# Side-chain replacements in a nanobody against a DUF1318 protein

The target was a DUF1318 domain-containing protein from Gammaproteobacteria.

Target sequence: MSLRKVLTTALLATTLSLPVAAMSLNEAMSSLAQAKSAGLVGEMSNGYLGVVKNEGSASEIAQLINEARKKEYQALAKKNGITLNDIEKMAGQKAQEKTPAGQYININSTWKKK

Starting nanobody, numbered sequentially rather than by an antibody scheme: QVQLQESGGGLVQAGGSLRLSCAASGGTDDIIRMAWFRQAPGKAREFAAGIDLMGLSPDYEDSVKGRFTISRDNAKNTMYLQMNSLKPEDTAVYYCAAIVDIDAWGGLKESDYNYWGKGTQVTVSS

Predicted structure:
Amino acid sequence: MSLRKVLTTALLATTLSLPVAAMSLNEAMSSLAQAKSAGLVGEMSNGYLGVVKNEGSASEIAQLINEARKKEYQALAKKNGITLNDIEKMAGQKAQEKTPAGQYININSTWKKK
Amino acid sequence: QVQLQESGGGLVQAGGSLRLSCAASGGTDDIIRMAWFRQAPGKAREFAAGIDLMGLSPDYEDSVKGRFTISRDNAKNTMYLQMNSLKPEDTAVYYCAAIVDIDAWGGLKESDYNYWGKGTQVTVSS
Repeated sequence: MSLRKVLTTALLATTLSLPVAAMSLNEAMSSLAQAKSAGLVGEMSNGYLGVVKNEGSASEIAQLINEARKKEYQALAKKNGITLNDIEKMAGQKAQEKTPAGQYININSTWKKK
Repeated sequence: QVQLQESGGGLVQAGGSLRLSCAASGGTDDIIRMAWFRQAPGKAREFAAGIDLMGLSPDYEDSVKGRFTISRDNAKNTMYLQMNSLKPEDTAVYYCAAIVDIDAWGGLKESDYNYWGKGTQVTVSS
């Protein structure tokens, strides 16, 4: 038996550790309402989603949407001549105000069910 | 000044689908949010769906969630409302509206919106 056959098999085994296809932004956006209703993610005062309970795709949903939110906040800040921090605070206040009863918001680093 | 023109309304049977369009023209670079409001006969005009500049986290009124999908094509300055599983209670004049004032960003109230279309009739028969 040639040593090359064993090495080739070992290299193919290491490719089995490649990650599965990541969730798309569109998939994260479609899942957000259910993730909020299930108490997995909530709205922080800085305009970004936080993970309330790290189950299922909660962390990936929050990460994808937060990256996209940041791009939107940067565009609005530039367009309106205000700081990114000001937009983030405005977005956080509006998102928490819009959060329905039974879903989570973060106030002073504490998760509260509205 | 921003001008908004709705299209795609009409008569459809319950369970059917329609796609509304709203073409924006004029100072479209100032638009930061677009929305659909609807006014059923004898009722106040109410928020149905809204979408911000990049289309993240669209807002939906509870009775349309899961059935309506709002989207926008910024290259065409056009917003869409895909309406599926239509019910007779969806019968209304549908108005396109836009926000240009950052203080009203993300708004859900009629008073938050600076510019309005003339509306398009949607009629859902039983």

All structures and changes in binding described here were predicted by computation, and none was measured.

## CDR2 and the target's helices

The first variant carried G55L in CDR2, where the glycine had only grazed target M29. The modelled interface improved, and this variant became the reference. In a shifted pose, L55 lay against target R69, Y73, A91 and A95, with a backbone hydrogen bond to R69, while binder D30 and D52 gained salt bridges to target K79 and K98, respectively. Leucine probably filled a nonpolar space beside the small alanines.

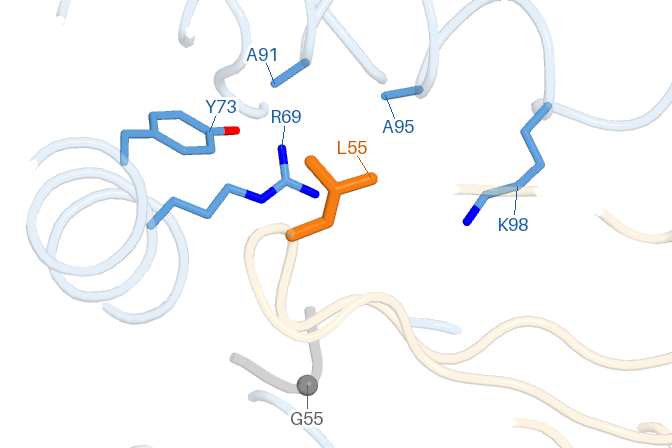
G55L near target R69, Y73, A91 and A95, with the old binder laid onto the new pose, the old side chain gray, the new orange and target residues blue. These views use one predicted model apiece and draw its polar contacts as dashes; the text goes by what most predictions agree on, which may be fewer bonds.

S57R replaced a serine that hydrogen-bonded to target K36. The modelled interface deteriorated. Arginine reached target K98 but brought a positive charge close to K36, and the pose shifted, separating binder D52 and D59 from K98. Repulsion and the lost salt bridges were the likely costs.

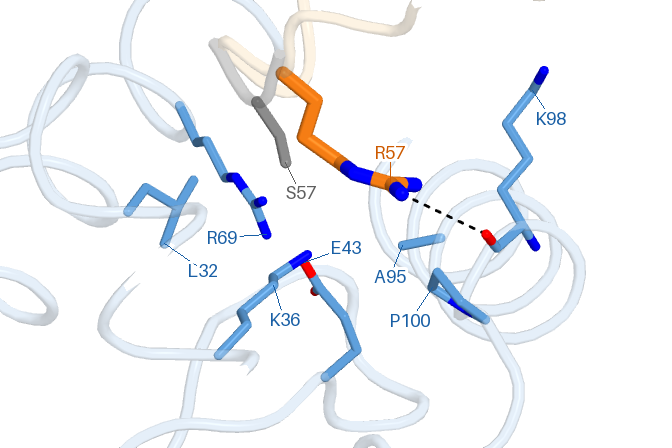
S57R near target K36, E43 and K98.

I32M, L55Q, S57W and D59W together altered a light contact with target L76, the leucine site, the K36 hydrogen bond and a K98 salt bridge. A large deterioration followed in the model. Q55 hydrogen-bonded to target Y73 and A91, and W57 spread across target K36 and K98, but W59 could form no salt bridge. The new polar bonds may not have repaid the loss of leucine's nonpolar contacts, although no replacement was isolated.

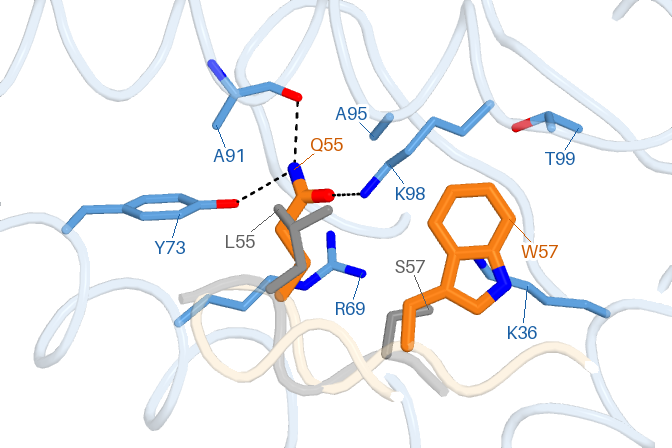
L55Q and S57W near target K36, R69, Y73, A91 and K98.

## The loops facing target L76, M90 and the lysines

I32G in CDR1 and I102Q in CDR3 removed isoleucines that, respectively, brushed target L76 and rested against L76 and M90. The modelled interface was essentially unchanged, and neither replacement was kept. Neither new residue held a steady contact, while binder M54 gained target A91, suggesting that the isoleucines were dispensable or their loss was offset.

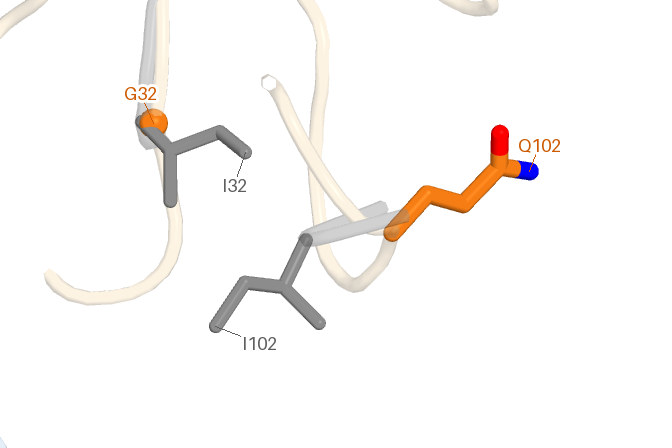
I102Q and I32G, with the old binder laid onto the new pose and no target residue near enough to draw.

The next variant combined M54V, L55W, S57F and W105Y. Alongside the contacts of L55 and S57, binder M54 had covered target Y73 and L76, and W105 had covered target M90, A91 and K94. The modelled interface deteriorated sharply, and the nanobody could not be placed reliably. Tryptophan may have been too bulky at position 55, but there were no dependable contacts to confirm this.

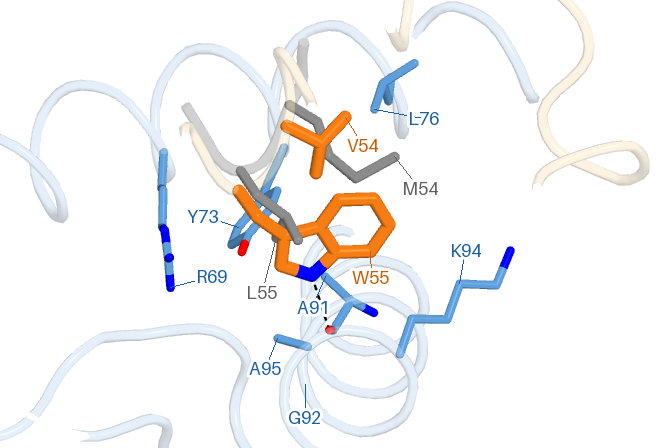
L55W and M54V with target R69, Y73, L76 and A91.

S57G removed the hydroxyl that bonded to target K36. The result was a poorer modelled interface. G57 only skimmed target K98, and binder L55 and L56 lost contact with target Y73 and A68, respectively. A more flexible loop may have held these leucines less well.

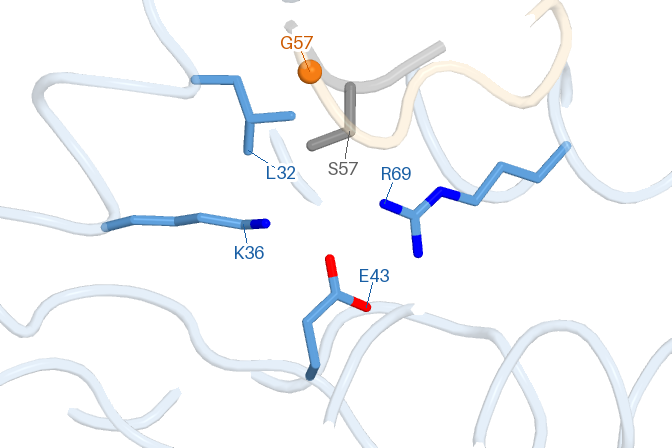
S57G near target L32, K36, E43 and R69.

D29Q, R33Y, D59R and W105E came together. Binder D29 had a backbone hydrogen bond to target K79, R33 and D59 lay near target K98, and W105 met target M90, A91 and K94. The modelled interface held level, and the reference stayed. Salt bridges to K98 disappeared, but so did the like charge of R33, while binder E105 and G106 engaged that lysine. Gains and losses plausibly cancelled.

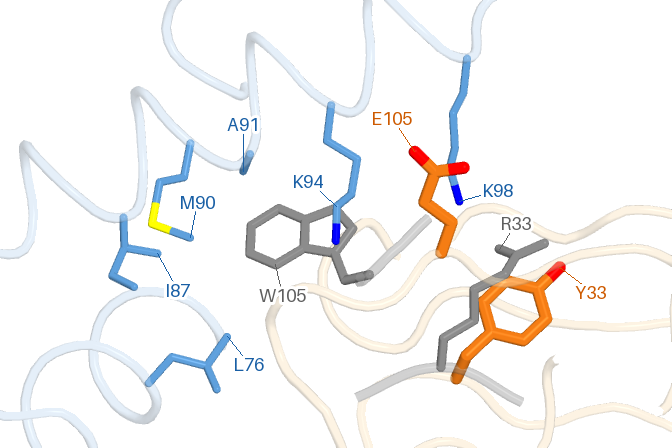
W105E and R33Y near target M90, A91, K94 and K98.

D30E, I51P, D52E and S57E changed residues that contacted target K79, M29 (lightly), K98 and K36, respectively. The modelled interface deteriorated. E52 retained the K98 salt bridge and E57 formed one with K36, but E57 also approached target E43, and E30 lost the K79 bridge. These drawbacks, or proline's constraint on the backbone, may have outweighed the new pairing.

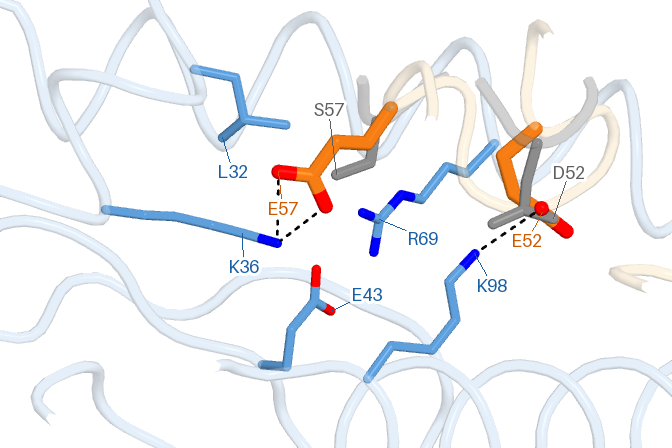
S57E and D52E near target L32, K36, E43 and K98.

## The target's M29 patch and the flanking contacts

L56I and D103Y replaced a CDR2 leucine lying against target M29 and A68 and a CDR3 aspartate that scarcely reached target K94. The modelled interface improved, and both entered the reference. I56 contacted target M29, I65, A68 and R69, Y103 met target M90, and binder I51 and P58 closed onto M29. Broader nonpolar contact probably outweighed losses that included the hydrogen bond to target K36, though neither replacement could be credited alone.

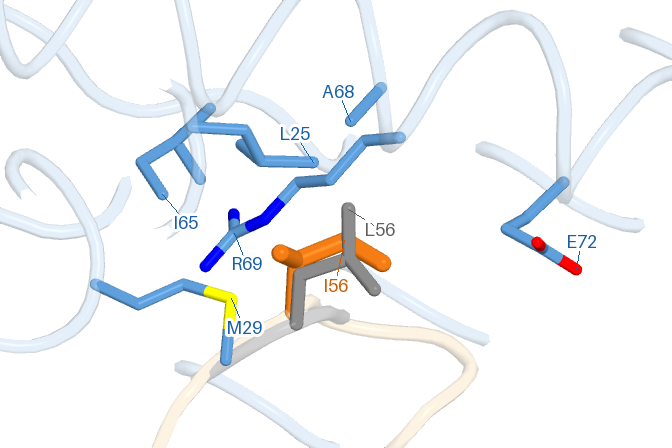
L56I near target M29, I65, A68 and R69.

R33E and D52Y altered the charges facing target K98, while I56K and Y103R altered the contacts with target M29 and M90. Together they caused a large deterioration of the modelled interface. K56 paired with target E72, but Y52 lacked the aspartate's salt bridges to target K94 and K98, R103 left M90, and binder M54 and L55 lost target A91. The new charge pair apparently could not compensate.

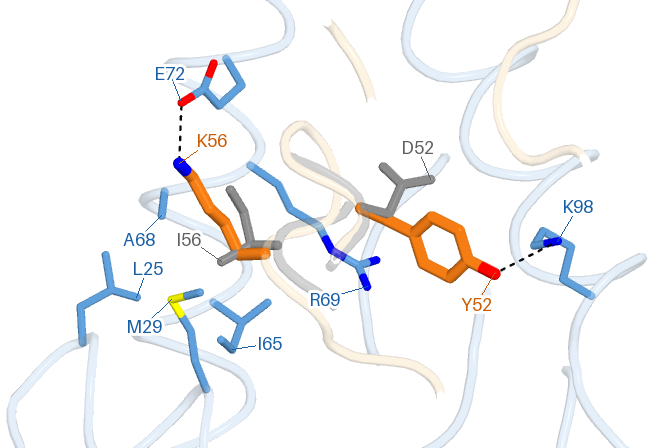
I56K and D52Y near target M29, I65, E72 and K98.

D30G removed a CDR1 salt bridge to target K79. It made no appreciable difference to the modelled interface and was not retained. Neighbouring binder D29 took over the bridge, which probably explained the tolerance.

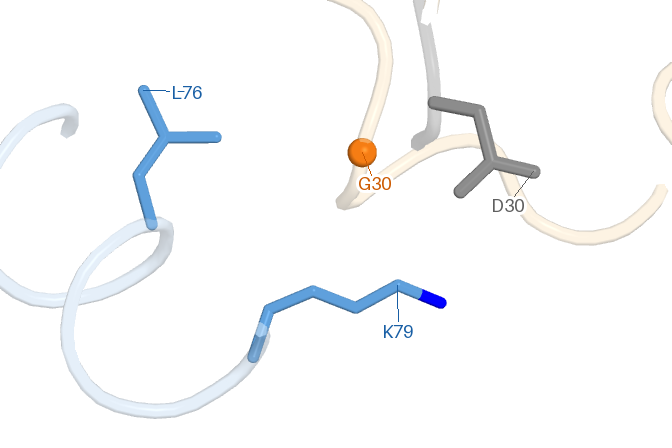
D30G near target L76 and K79.

L53V, L55G, I56L and L108I restored the starting residues facing target A91 and M29 and changed two leucines with little or no target contact. The modelled interface deteriorated greatly, leaving no trustworthy arrangement of the partners. Loss of the L55 side chain was the likeliest cause, given its earlier effect alone.

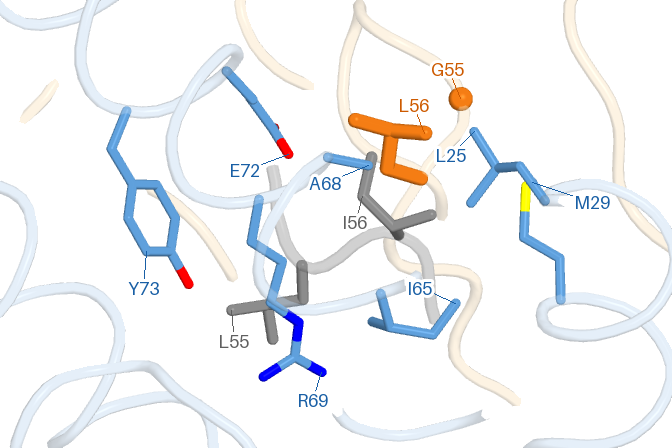
I56L and L55G with target M29, I65, R69 and Y73.

I102Y enlarged a CDR3 residue that now rested against target N80. The modelled interface worsened. Tyrosine reached target L76 and M90 as well, but binder W105 lost target Q93 and G106 lost its backbone hydrogen bond to target K98. The ring may have gained contact by displacing the rest of the loop.

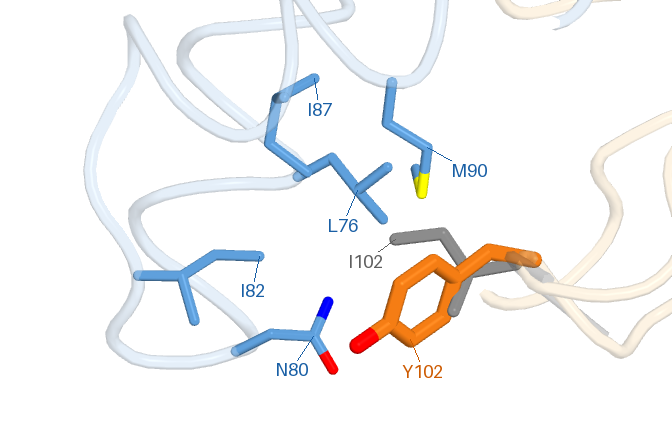
I102Y near target L76, N80 and M90.

## The CDR2 tip and the CDR3 edge

L55R replaced the leucine seated against target R69, A91, K94 and A95. The modelled interface deteriorated severely. Arginine formed a salt bridge with target E72 in a shifted pose, leaving the alanines, and binder I51 and I56 lost target M29. A long, charged side chain seemed unable to occupy the leucine's site.

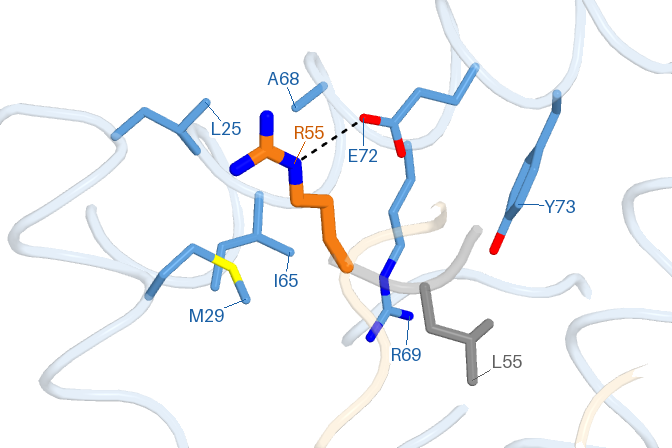
L55R near target M29, R69 and E72.

D29Q and I56K changed a marginal contact with target K79 and the isoleucine on target M29, I65, A68 and R69. The predicted deterioration was large. The nanobody adopted a different pose, with K56 making no steady contact and Q29 only grazing target K94. Placing a charge on the nonpolar patch was the more plausible cause.

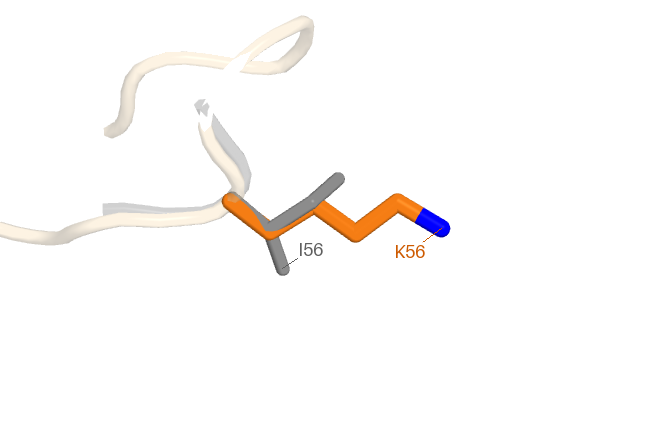
I56K, with the old binder laid onto the new pose and no target residue near enough to draw.

P58L, D59N, W105D and N114D were introduced together. Binder P58 had touched target M29 and W105 had lain along target Q93, K94 and E97, whereas D59 and N114 had no stable partners. The modelled interface improved, and all four were carried into the reference. L58 kept the M29 contact, N59 and D114 remained unengaged, and D105 sat near the like-charged E97. These contacts did not explain the gain.

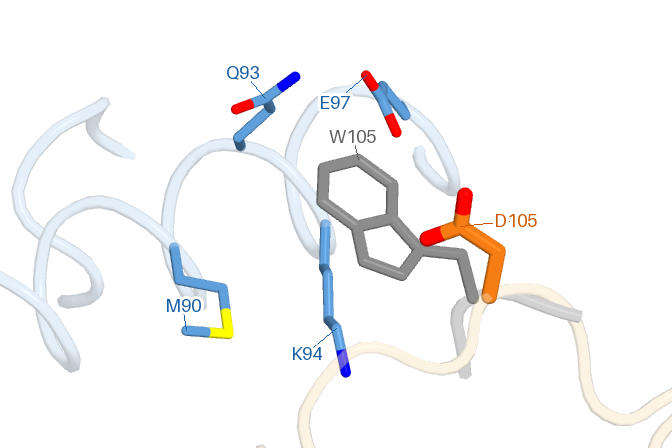
W105D near target M90, Q93, K94 and E97.

L55V shortened the side chain spanning target R69, A91 and A95. The modelled interface deteriorated. Valine kept R69 but missed both alanines, suggesting that nonpolar character was insufficient without leucine's reach. Binder D105 also took the place of D52 in pairing with target K98.

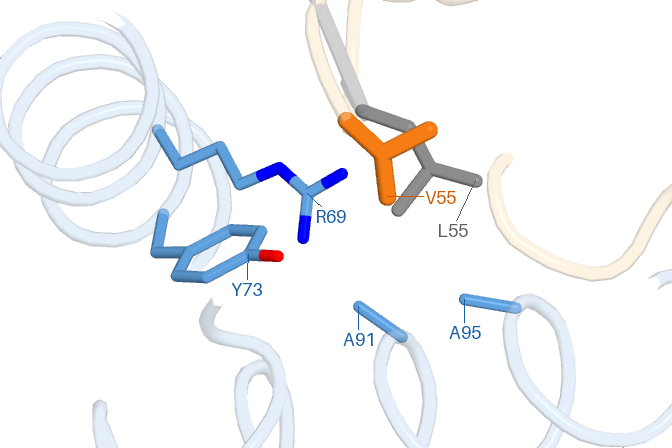
L55V near target R69, Y73, A91 and A95.

D29E, I56M, Y103K and D105T changed residues beside target K79, M29, M90 and E97, respectively. The modelled interface was about as good as before, so the reference stood. M56 preserved contact with target M29, I65 and A68, suggesting that another nonpolar residue could serve there. K103 lost M90, perhaps balanced by T105 removing a like charge near E97.

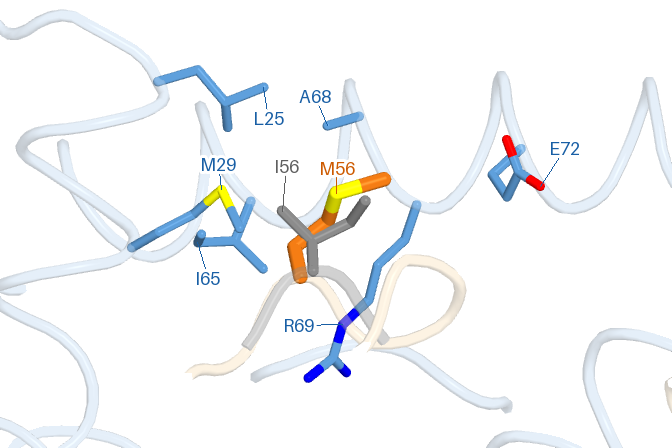
I56M near target M29, I65, A68 and E72.

I32F, M54I, Y103V and D105E were combined. Binder I32 had brushed target L76 and K94, M54 had spanned target Y73, L76 and A91, and Y103 and D105 had faced target M90 and E97. The modelled interface became far poorer. F32 settled against L76, but both I54 and L55 lost A91, and V103 lost M90. Poorer seating of the CDR2 tip may have contributed, though the effects could not be separated.

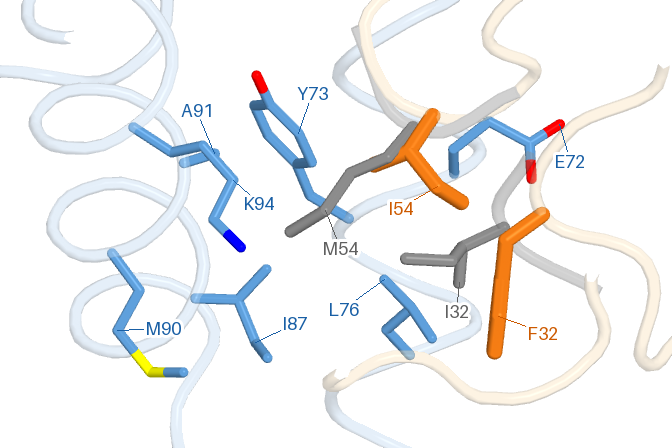
M54I and I32F near target Y73, L76 and A91.

## The interface as a whole

The best design carried G55L, L56I, P58L, D59N, D103Y, W105D and N114D. Its interface was confidently predicted and, in the model, greatly improved over the start.

Its sequence: QVQLQESGGGLVQAGGSLRLSCAASGGTDDIIRMAWFRQAPGKAREFAAGIDLMLISLNYEDSVKGRFTISRDNAKNTMYLQMNSLKPEDTAVYYCAAIVDIYADGGLKESDYDYWGKGTQVTVSS

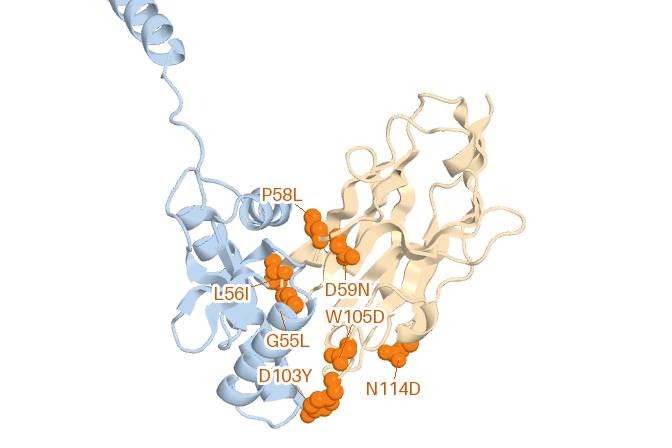
The whole final complex, with the target pale blue, the binder pale orange and side chains that differ from the start as orange spheres.

The predictions favored a nonpolar CDR2 tip against the target's helices. The clearest preference was for leucine at binder position 55, reaching from target R69 to A91 and A95; glycine, valine and arginine each did worse. Evidence from combined replacements supported binder M54 against target Y73, L76 and A91, and isoleucine or methionine at position 56 against target M29, I65 and A68, with binder I51 and L58 also covering M29.

Around this core, the favored design placed acidic residues opposite target K79 and K98, kept serine at position 57, and used CDR3 for the Y103 contact with target M90 and backbone hydrogen bonds to target K94 and K98. Tryptophan at position 105 was unnecessary. The predictions disfavored positive charge at binder positions 55 to 57, glycine at 57 and tyrosine at 102, and a salt bridge to target E72 did not rescue variants that disturbed the nonpolar core.